Designing a nanobody against Fructobacillus glutaredoxin

The nanobody covers a patch of Fructobacillus glutaredoxin made of an alanine- and leucine-bearing helix face and the loops beside it, which supply a phenylalanine and several arginines.

The target sequence: MLKLYTRRTCAECAATKLYLKTKKVDYEEISLDKNPDLYDRFKAEGKKRTPIVESSIGDWLGFSPKKLSEYAQSLS

The starting nanobody, numbered sequentially along the chain: EVQLVESGGGLVQPGRSLTLSCAASGFISSFLFVGWYRQAPGKQRELVAAIMGRNTLYADSVKGRFTISRDNAKNSIYLQMNSLRPEDTALYYCAAVEDVTYRDYWGQGTQVTVSS

Folding the sequences together gives this model.
């Protein structure tokens, strides 16, 4: 299942969630606002752009319709 | 450089309506996602409404009262706010994600105050 690490004040996060909901793709959302130690670890790894996406087809940062479409196709 | 400017805020009595506008210095047709956020005093900023293509999303607290719309001819995004309540009092922000670059843009906000 795709994991989506989000912030509340993050337009790309909202866009990603709306894309996934529109395509009826299941995902797990993890709030970085509620997990600041986790976000600090991601930033130490150089992952500073949100959403942080972890999936079976690979990981990426930010809103990516191309990657999201590729993931959705992998489920069928 | 793209800039977003909100307008239409003000002081209104409960039960009244306001329309917020968001104007862009570039073409709004270049935005894949547009959203309205709000931040009340002492609260975290929250998504109120969003539009991407023909798909919309609303916070549960505003469903049936608020409507987001997009008018490419007027190069503007709107939030129609009906049946306003004191708890709708907040600074309202327009935010957008550009199509090609996926950069996000934020306005400086417009204040809405709902009080007797």
């Amino acid at each position: 299942m795709l994991k989506l690490y989000t912030r509340r004040t993050c337009a790309e996060c909202a866009a990603t969630k709306l894309y996934l909901k529109t395509k009826k793709v299941d995902y797990e959302e993890i709030s970085l606002d509620k997990n600041p130690d986790l976000y600090d670890r991601f930033k130490a790894e150089g992952k500073k752009r949100t959403p942080i996406v972890e999936s079976s087809i690979g990981d990426w940062l930010g809103f990516s319709p191309k990657k999201l479409s590729e993931y959705a196709q992998s489920l069928s | 450089e793209v800039q977003l400017v909100e307008s239409g805020g003000g002081l209104v009595q409960p039960g009244r309506s306001l329309t917020l506008s968001c104007a862009a210095s570039g073409f709004i047709s270049s935005f894949l996602f547009v959203g309205w956020y709000r931040q009340a005093p002492g609260k975290q900023r929250e998504l109120v409404a969003a539009i991407m293509g023909r798909n919309t999303l609303y916070a549960d607290s505003v469903k049936g009262r608020f409507t987001i719309s997009r008018d490419n001819a007027k190069n503007s995004i709107y939030l129609q706010m009906n049946s306003l309540r004191p708890e709708d009092t907040a600074l309202y922000y327009c935010a957008a994600v550009e199509d090609v670059t996926y950069r996000d843009y934020w306005g400086q906000g417009t204040q809405v105050t709902v009080s007797s």

Every structure and every effect on binding here is a computer model's prediction, not a measurement.

At the start, binder F33 and M52 lie against the target helix around A15 and L18, while binder L32, V97 and Y102 gather around target F63. Binder D104 sits near target E12, another negative charge. Each round mutates the binder and is compared with the best design so far, which I call the reference.

Round 1 makes V97A, Y102L and D104G in CDR3, and the predicted outcome is a greatly destabilized complex. In the reference, V97 touches target A11, E12 and F63, and Y102 rests on target F63 and P65. The variant cannot be placed reliably. Shrinking both side chains and adding a flexible glycine may cost more than removing the acid saves.

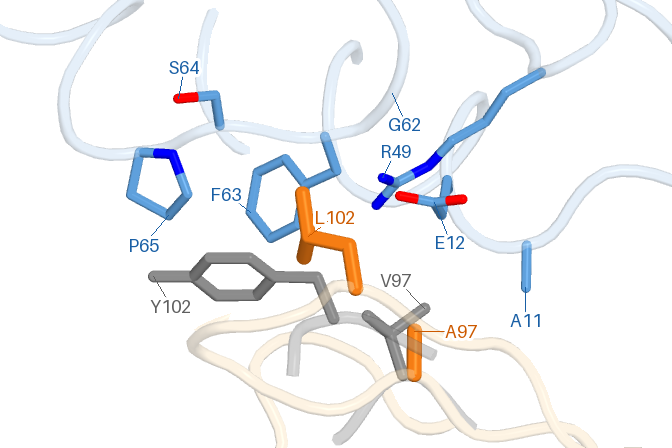
Y102L and V97A overlaid on the reference pose, with old side chains gray, new ones orange and target residues, including E12, F63 and P65, blue. Each close-up shows one of several predicted models, with close polar atoms joined by dashes; a bond that most other predictions lack is treated as absent in the text.

Once L32F, F33L and D104S are introduced in round 2, the binder is predicted to be neither tighter nor weaker. In CDR1, F32 reaches target P65 as well as F63, while L33 keeps target A14 and A15 but loses L18, which binder L57 picks up. S104 only grazes target A11 and E12. Gains and losses may cancel, and the reference stays.

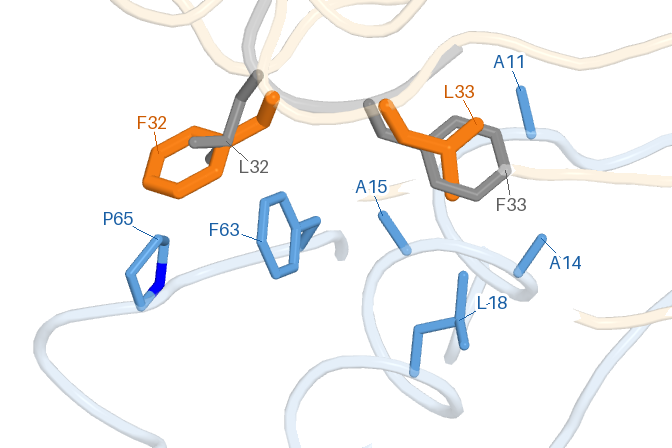
F33L and L32F beside target A14, A15, L18, F63 and P65.

For round 3's L57W, A95L and D104I, the model expects binding to fall. L57 in CDR2 and A95 in CDR3 start at the fringe of the interface, near target L18 and A11 respectively. Larger side chains might crowd it, but there is no dependable structure of the variant to check.

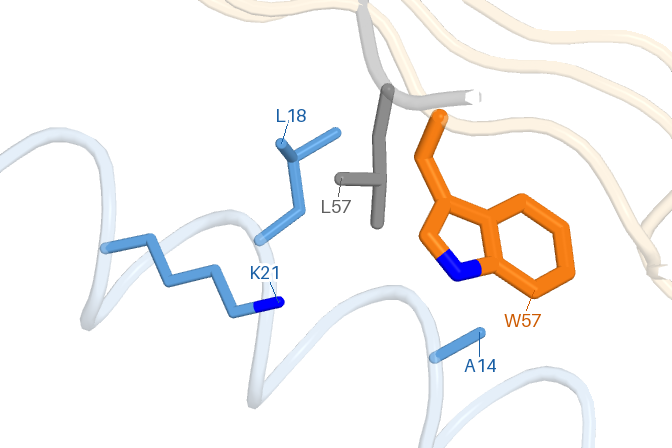
L57W with target A14, L18 and K21.

Round 4 brings N55H, T101D and Y102R, with no effect on affinity expected. H55 in CDR2 keeps the contact with target T22, and D101, despite its complementary charge, hardly reaches target R49. R102 trades the tyrosine's packing for a backbone hydrogen bond to that arginine, while binder L32 picks up target P65, perhaps compensating. The mutations are not kept.

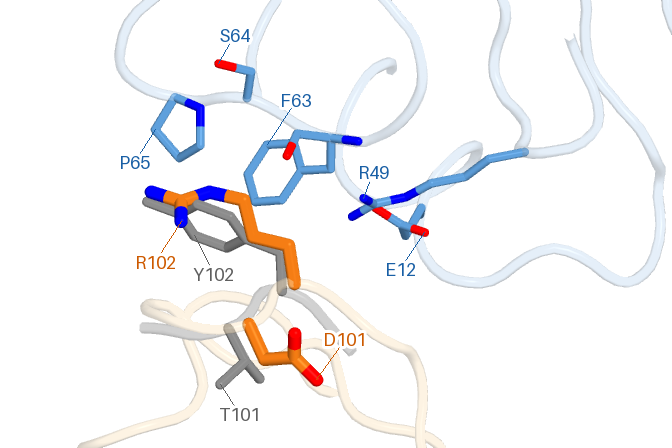
Y102R and T101D near target E12, R49, F63 and P65.

Here's what L32F, A50V and Y102F do in round 5: they lower predicted affinity. L32 and Y102 originally share target F63, and A50 in CDR2 skims target L18. The new arrangement is uncertain, so the lost hydroxyl cannot be separated from the added bulk.

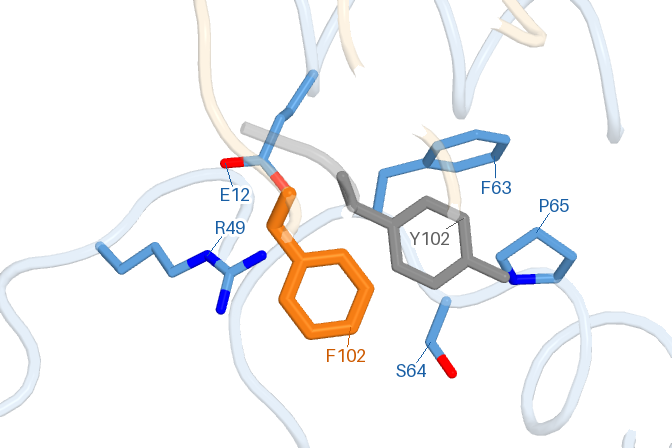
Y102F overlaid on the reference pose near target R49, F63 and P65.

The computed outcome of round 6, with F33W, L57V and A96Y, is a less stable complex. F33 fits against target A14, A15 and L18, where tryptophan may be too big. However, L57 also shrinks, and A96, which has no lasting target contact, gains a ring. No trustworthy pose emerges to distinguish these causes.

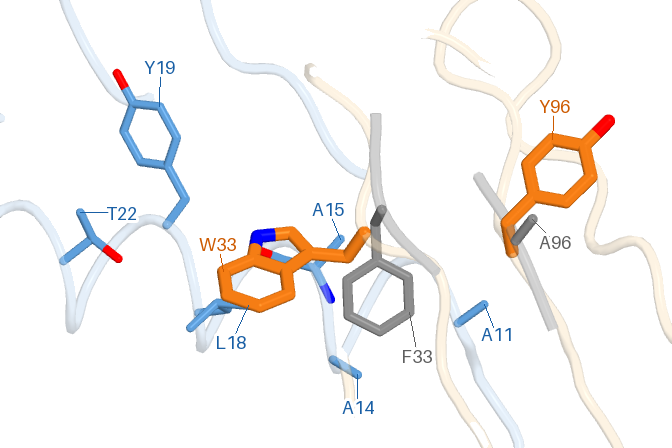
F33W and A96Y overlaid on the reference pose by target A11, A14, A15 and L18.

With F33V, L57V and Y102W in round 7, the nanobody becomes a weaker binder in the model. The valines offer less surface to the helix around target L18, and tryptophan needs more room at target F63 and P65. Either could matter, but the variant's position is unresolved.

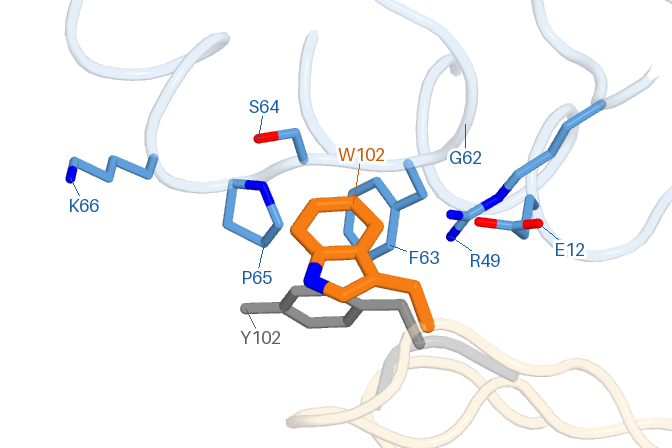
Y102W overlaid on the reference pose near target R49, F63, P65 and K66.

For F33Y, Y102W and D104R in round 8, binding is expected to drop. Arginine looks like a natural partner for target E12, yet the model finds no convincing pose. The rings facing the target's helix and F63 grow at the same time, so the charge reversal is not tested alone.

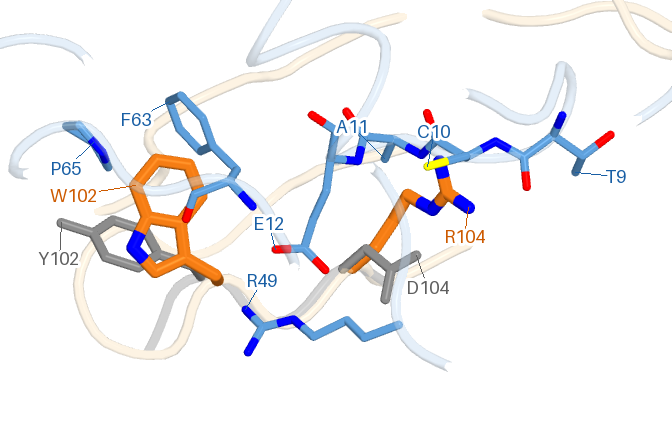
Y102W and D104R overlaid on the reference pose with target E12, R49, F63 and P65.

In round 9, the predicted effect of L32F, I51D and A95M on affinity is detrimental. L32 contacts target F63, whereas I51 and A95 only brush the target. The new contacts are unclear. Position 51 usually faces a nanobody's core, so an acid there could unsettle CDR2.

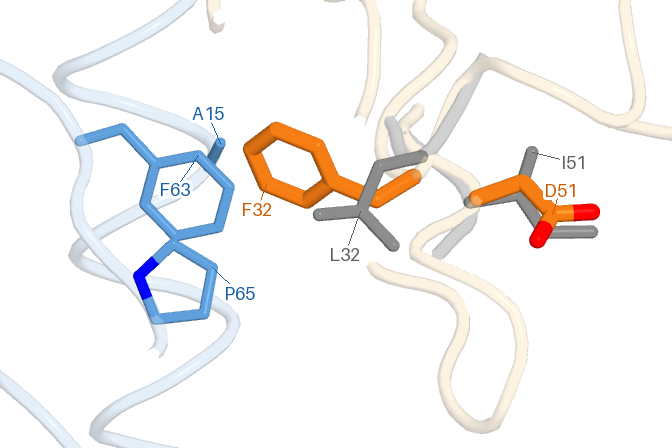
L32F and I51D overlaid on the reference pose near target A15, F63 and P65.

Round 10 tries F33I, N55Y and R103A, which sharply lower modelled affinity. They remove the ring lying on the target helix, enlarge the residue against target T22 and drop a CDR3 charge with no steady target partner. Without a reliable pose, the size of the loss goes unexplained. The starting design is still the reference.

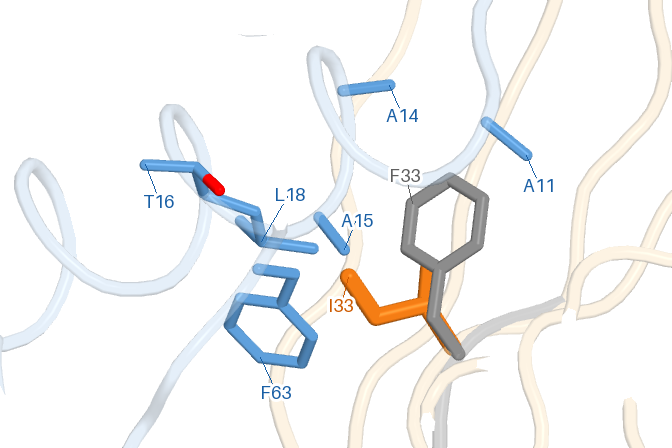
F33I overlaid on the reference pose against target A14, A15 and L18.

Round 11 combines F31L, M52F and D104S, and the predicted outcome is a far more stable complex. Where M52 touches target A15 and L18, F52 also reaches Y19 and F63, plausibly because a flat ring suits that aromatic, nonpolar patch. S104 replaces the repulsion from target E12 with packing and hydrogen bonds, one through its backbone. Binder F33 adds target A11, binder N55 stops packing against target T22, and position 31 stays out of contact. No single mutation can take the credit, and all three enter the new reference.

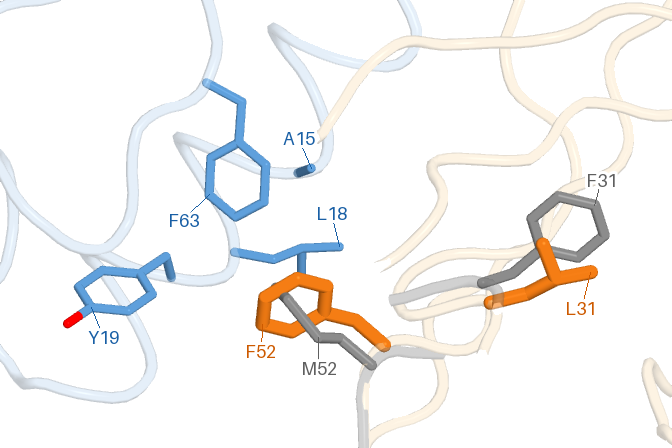
M52F and F31L with target A15, L18, Y19 and F63.

Once F33W, L57T and R103D go in for round 12, the binder is predicted to weaken. D103 turns a repulsion from target R49 into a salt bridge, but sits close to the negative target E12. T57 gains target L18 while W33 loses it, and binder F52 loses target A15. A poorer fit on the helix may outweigh the new charge pair.

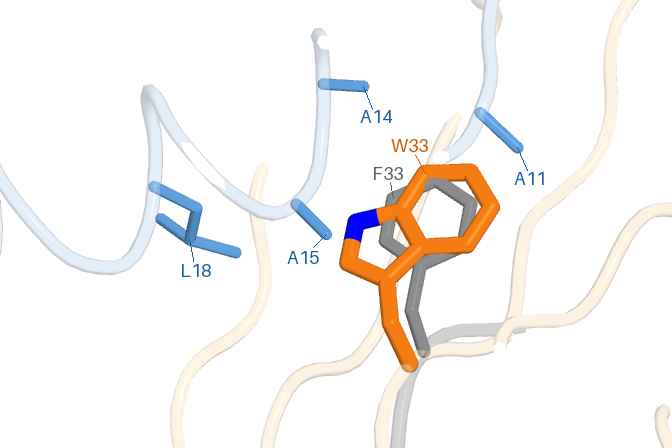
F33W beside target A11, A14, A15 and L18.

For N55G, D99S and R103Y in round 13, the model expects binding to fall steeply. G55 gives up a hydrogen bond to target T22, Y103 loses the arginine's packing against target R49, and position 99 remains off the interface. The nanobody shifts, with its F33 leaving target L18 and its F52 leaving target A15. These edge residues may help hold the central ones in place.

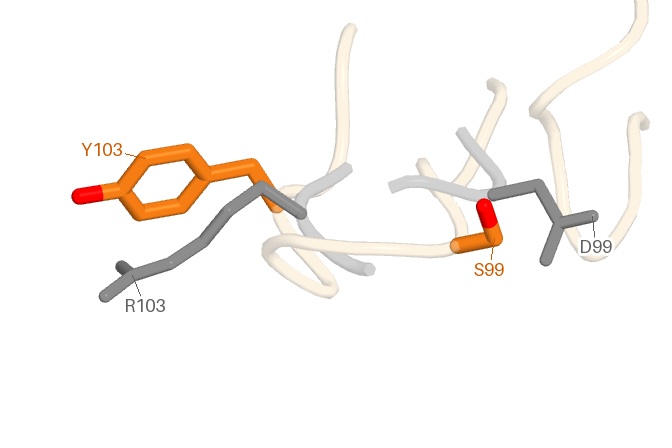
R103Y and D99S, with the old binder overlaid on the new pose and no target residue close enough to draw.

Round 14 makes F52M, V100G and S104D, and the expected effect on affinity is strongly detrimental. M52 keeps target L18, Y19 and F63 but loses A15, and D104 faces target E12 with a like charge instead of hydrogen bonds. This supports the reading of round 11, although glycine at the noncontacting position 100 could also loosen CDR3.

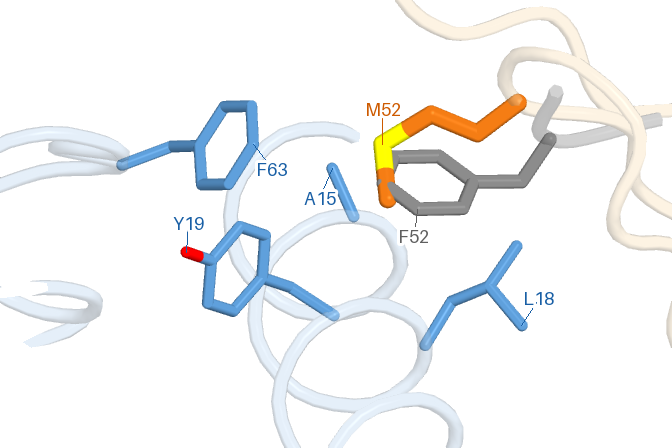
F52M among target A15, L18, Y19 and F63.

Here's what F33M, V97L and S104N do in round 15: they reduce computed affinity. The pose moves, and M33 exchanges target A14 and L18 for F63. L97 retains only target E12, and N104 bonds to the backbone of target A11 instead of to E12. Framework residue Y37 gains target A11 and A14, apparently too little to offset the losses, which include binder F52 leaving target A15 and L18.

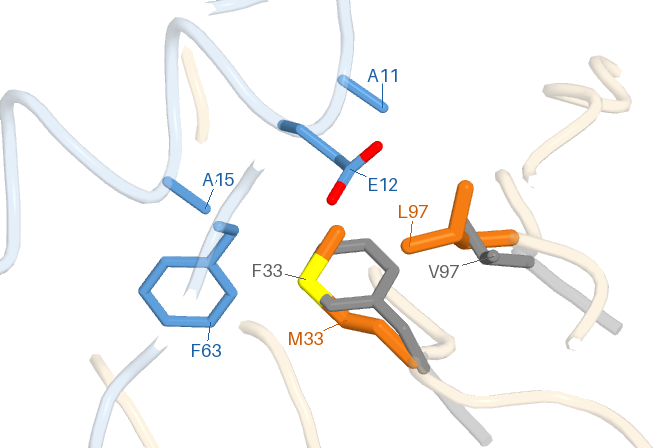
F33M and V97L near target A11, E12, A15 and F63, with the old binder overlaid on the new pose.

The predicted outcome of F33L, G53R and S104D in round 16 is a more stable complex. The nanobody repositions, and L33 meets target F63 instead of the helix. D104 now forms a salt bridge with target R7 and a hydrogen bond to the backbone of target A11, while binder Y37 settles on target A11 and A14. Binder L32, R45 and F52 give up target F63, T9 and A15 respectively, and R53 in CDR2 has no steady target contact.

The contrast with round 14 suggests that aspartate's value depends on the pose: there it faces an acid, here a base. Which mutation drives the move is not isolated, and all three are carried into the reference.

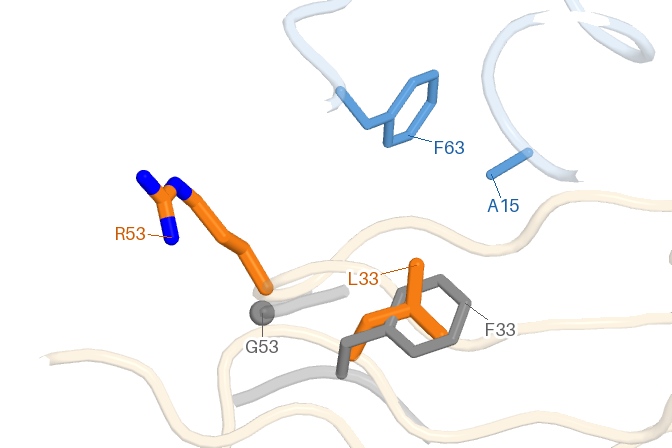
F33L and G53R with target A15 and F63, the old binder overlaid on the new pose.

Once F52M, L57V and Y58R enter CDR2 in round 17, the binder is predicted to be much weaker. Position 52 still touches target F63 and P65, position 57 still touches target F63, and position 58 still only skims target L18. The contacts do not explain the drop, though methionine and valine may pack less fully.

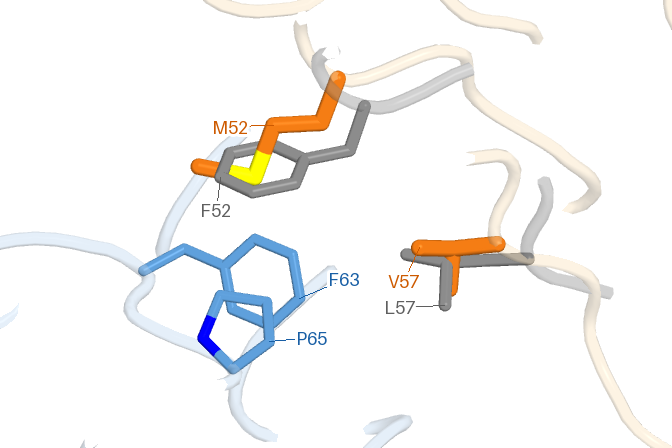
F52M and L57V against target F63 and P65.

The best design overall is the one from round 16, which differs from the start by F31L, F33L, M52F and G53R. It is predicted to bind far better than the start, with moderate confidence in the modelled interface.

Its sequence: EVQLVESGGGLVQPGRSLTLSCAASGFISSLLLVGWYRQAPGKQRELVAAIFRRNTLYADSVKGRFTISRDNAKNSIYLQMNSLRPEDTALYYCAAVEDVTYRDYWGQGTQVTVSS

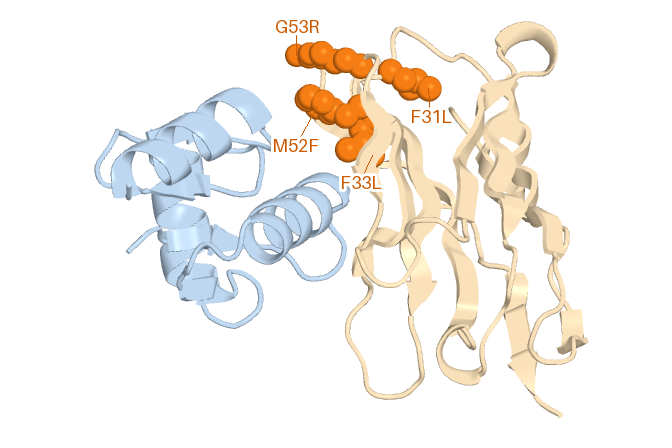
The whole final complex, with the target pale blue, the binder pale orange and side chains that differ from the start as orange spheres.

For this target, the predictions favor a nonpolar cluster around target F63 and P65, supplied by binder L33, F52 and L57, with an aromatic ring apparently preferred at 52. The framework covers the helix and its neighboring loop: binder Y37, L47 and W106 lay broad or nonpolar side chains over target T9, A11, A14, A15 and L18, and binder Q44 hydrogen bonds to target K17. In CDR3, V97 lies against target E12 and Y102 against target R49. Position 104 does best with a polar partner suited to the pose, either serine with target E12 or aspartate with target R7.

The predictions argue against leaving an acid beside target E12, putting rings larger than phenylalanine at binder position 33, and trimming several packing residues at once. Since the mutations always come in groups, treat these as tendencies, and recheck them whenever the pose moves.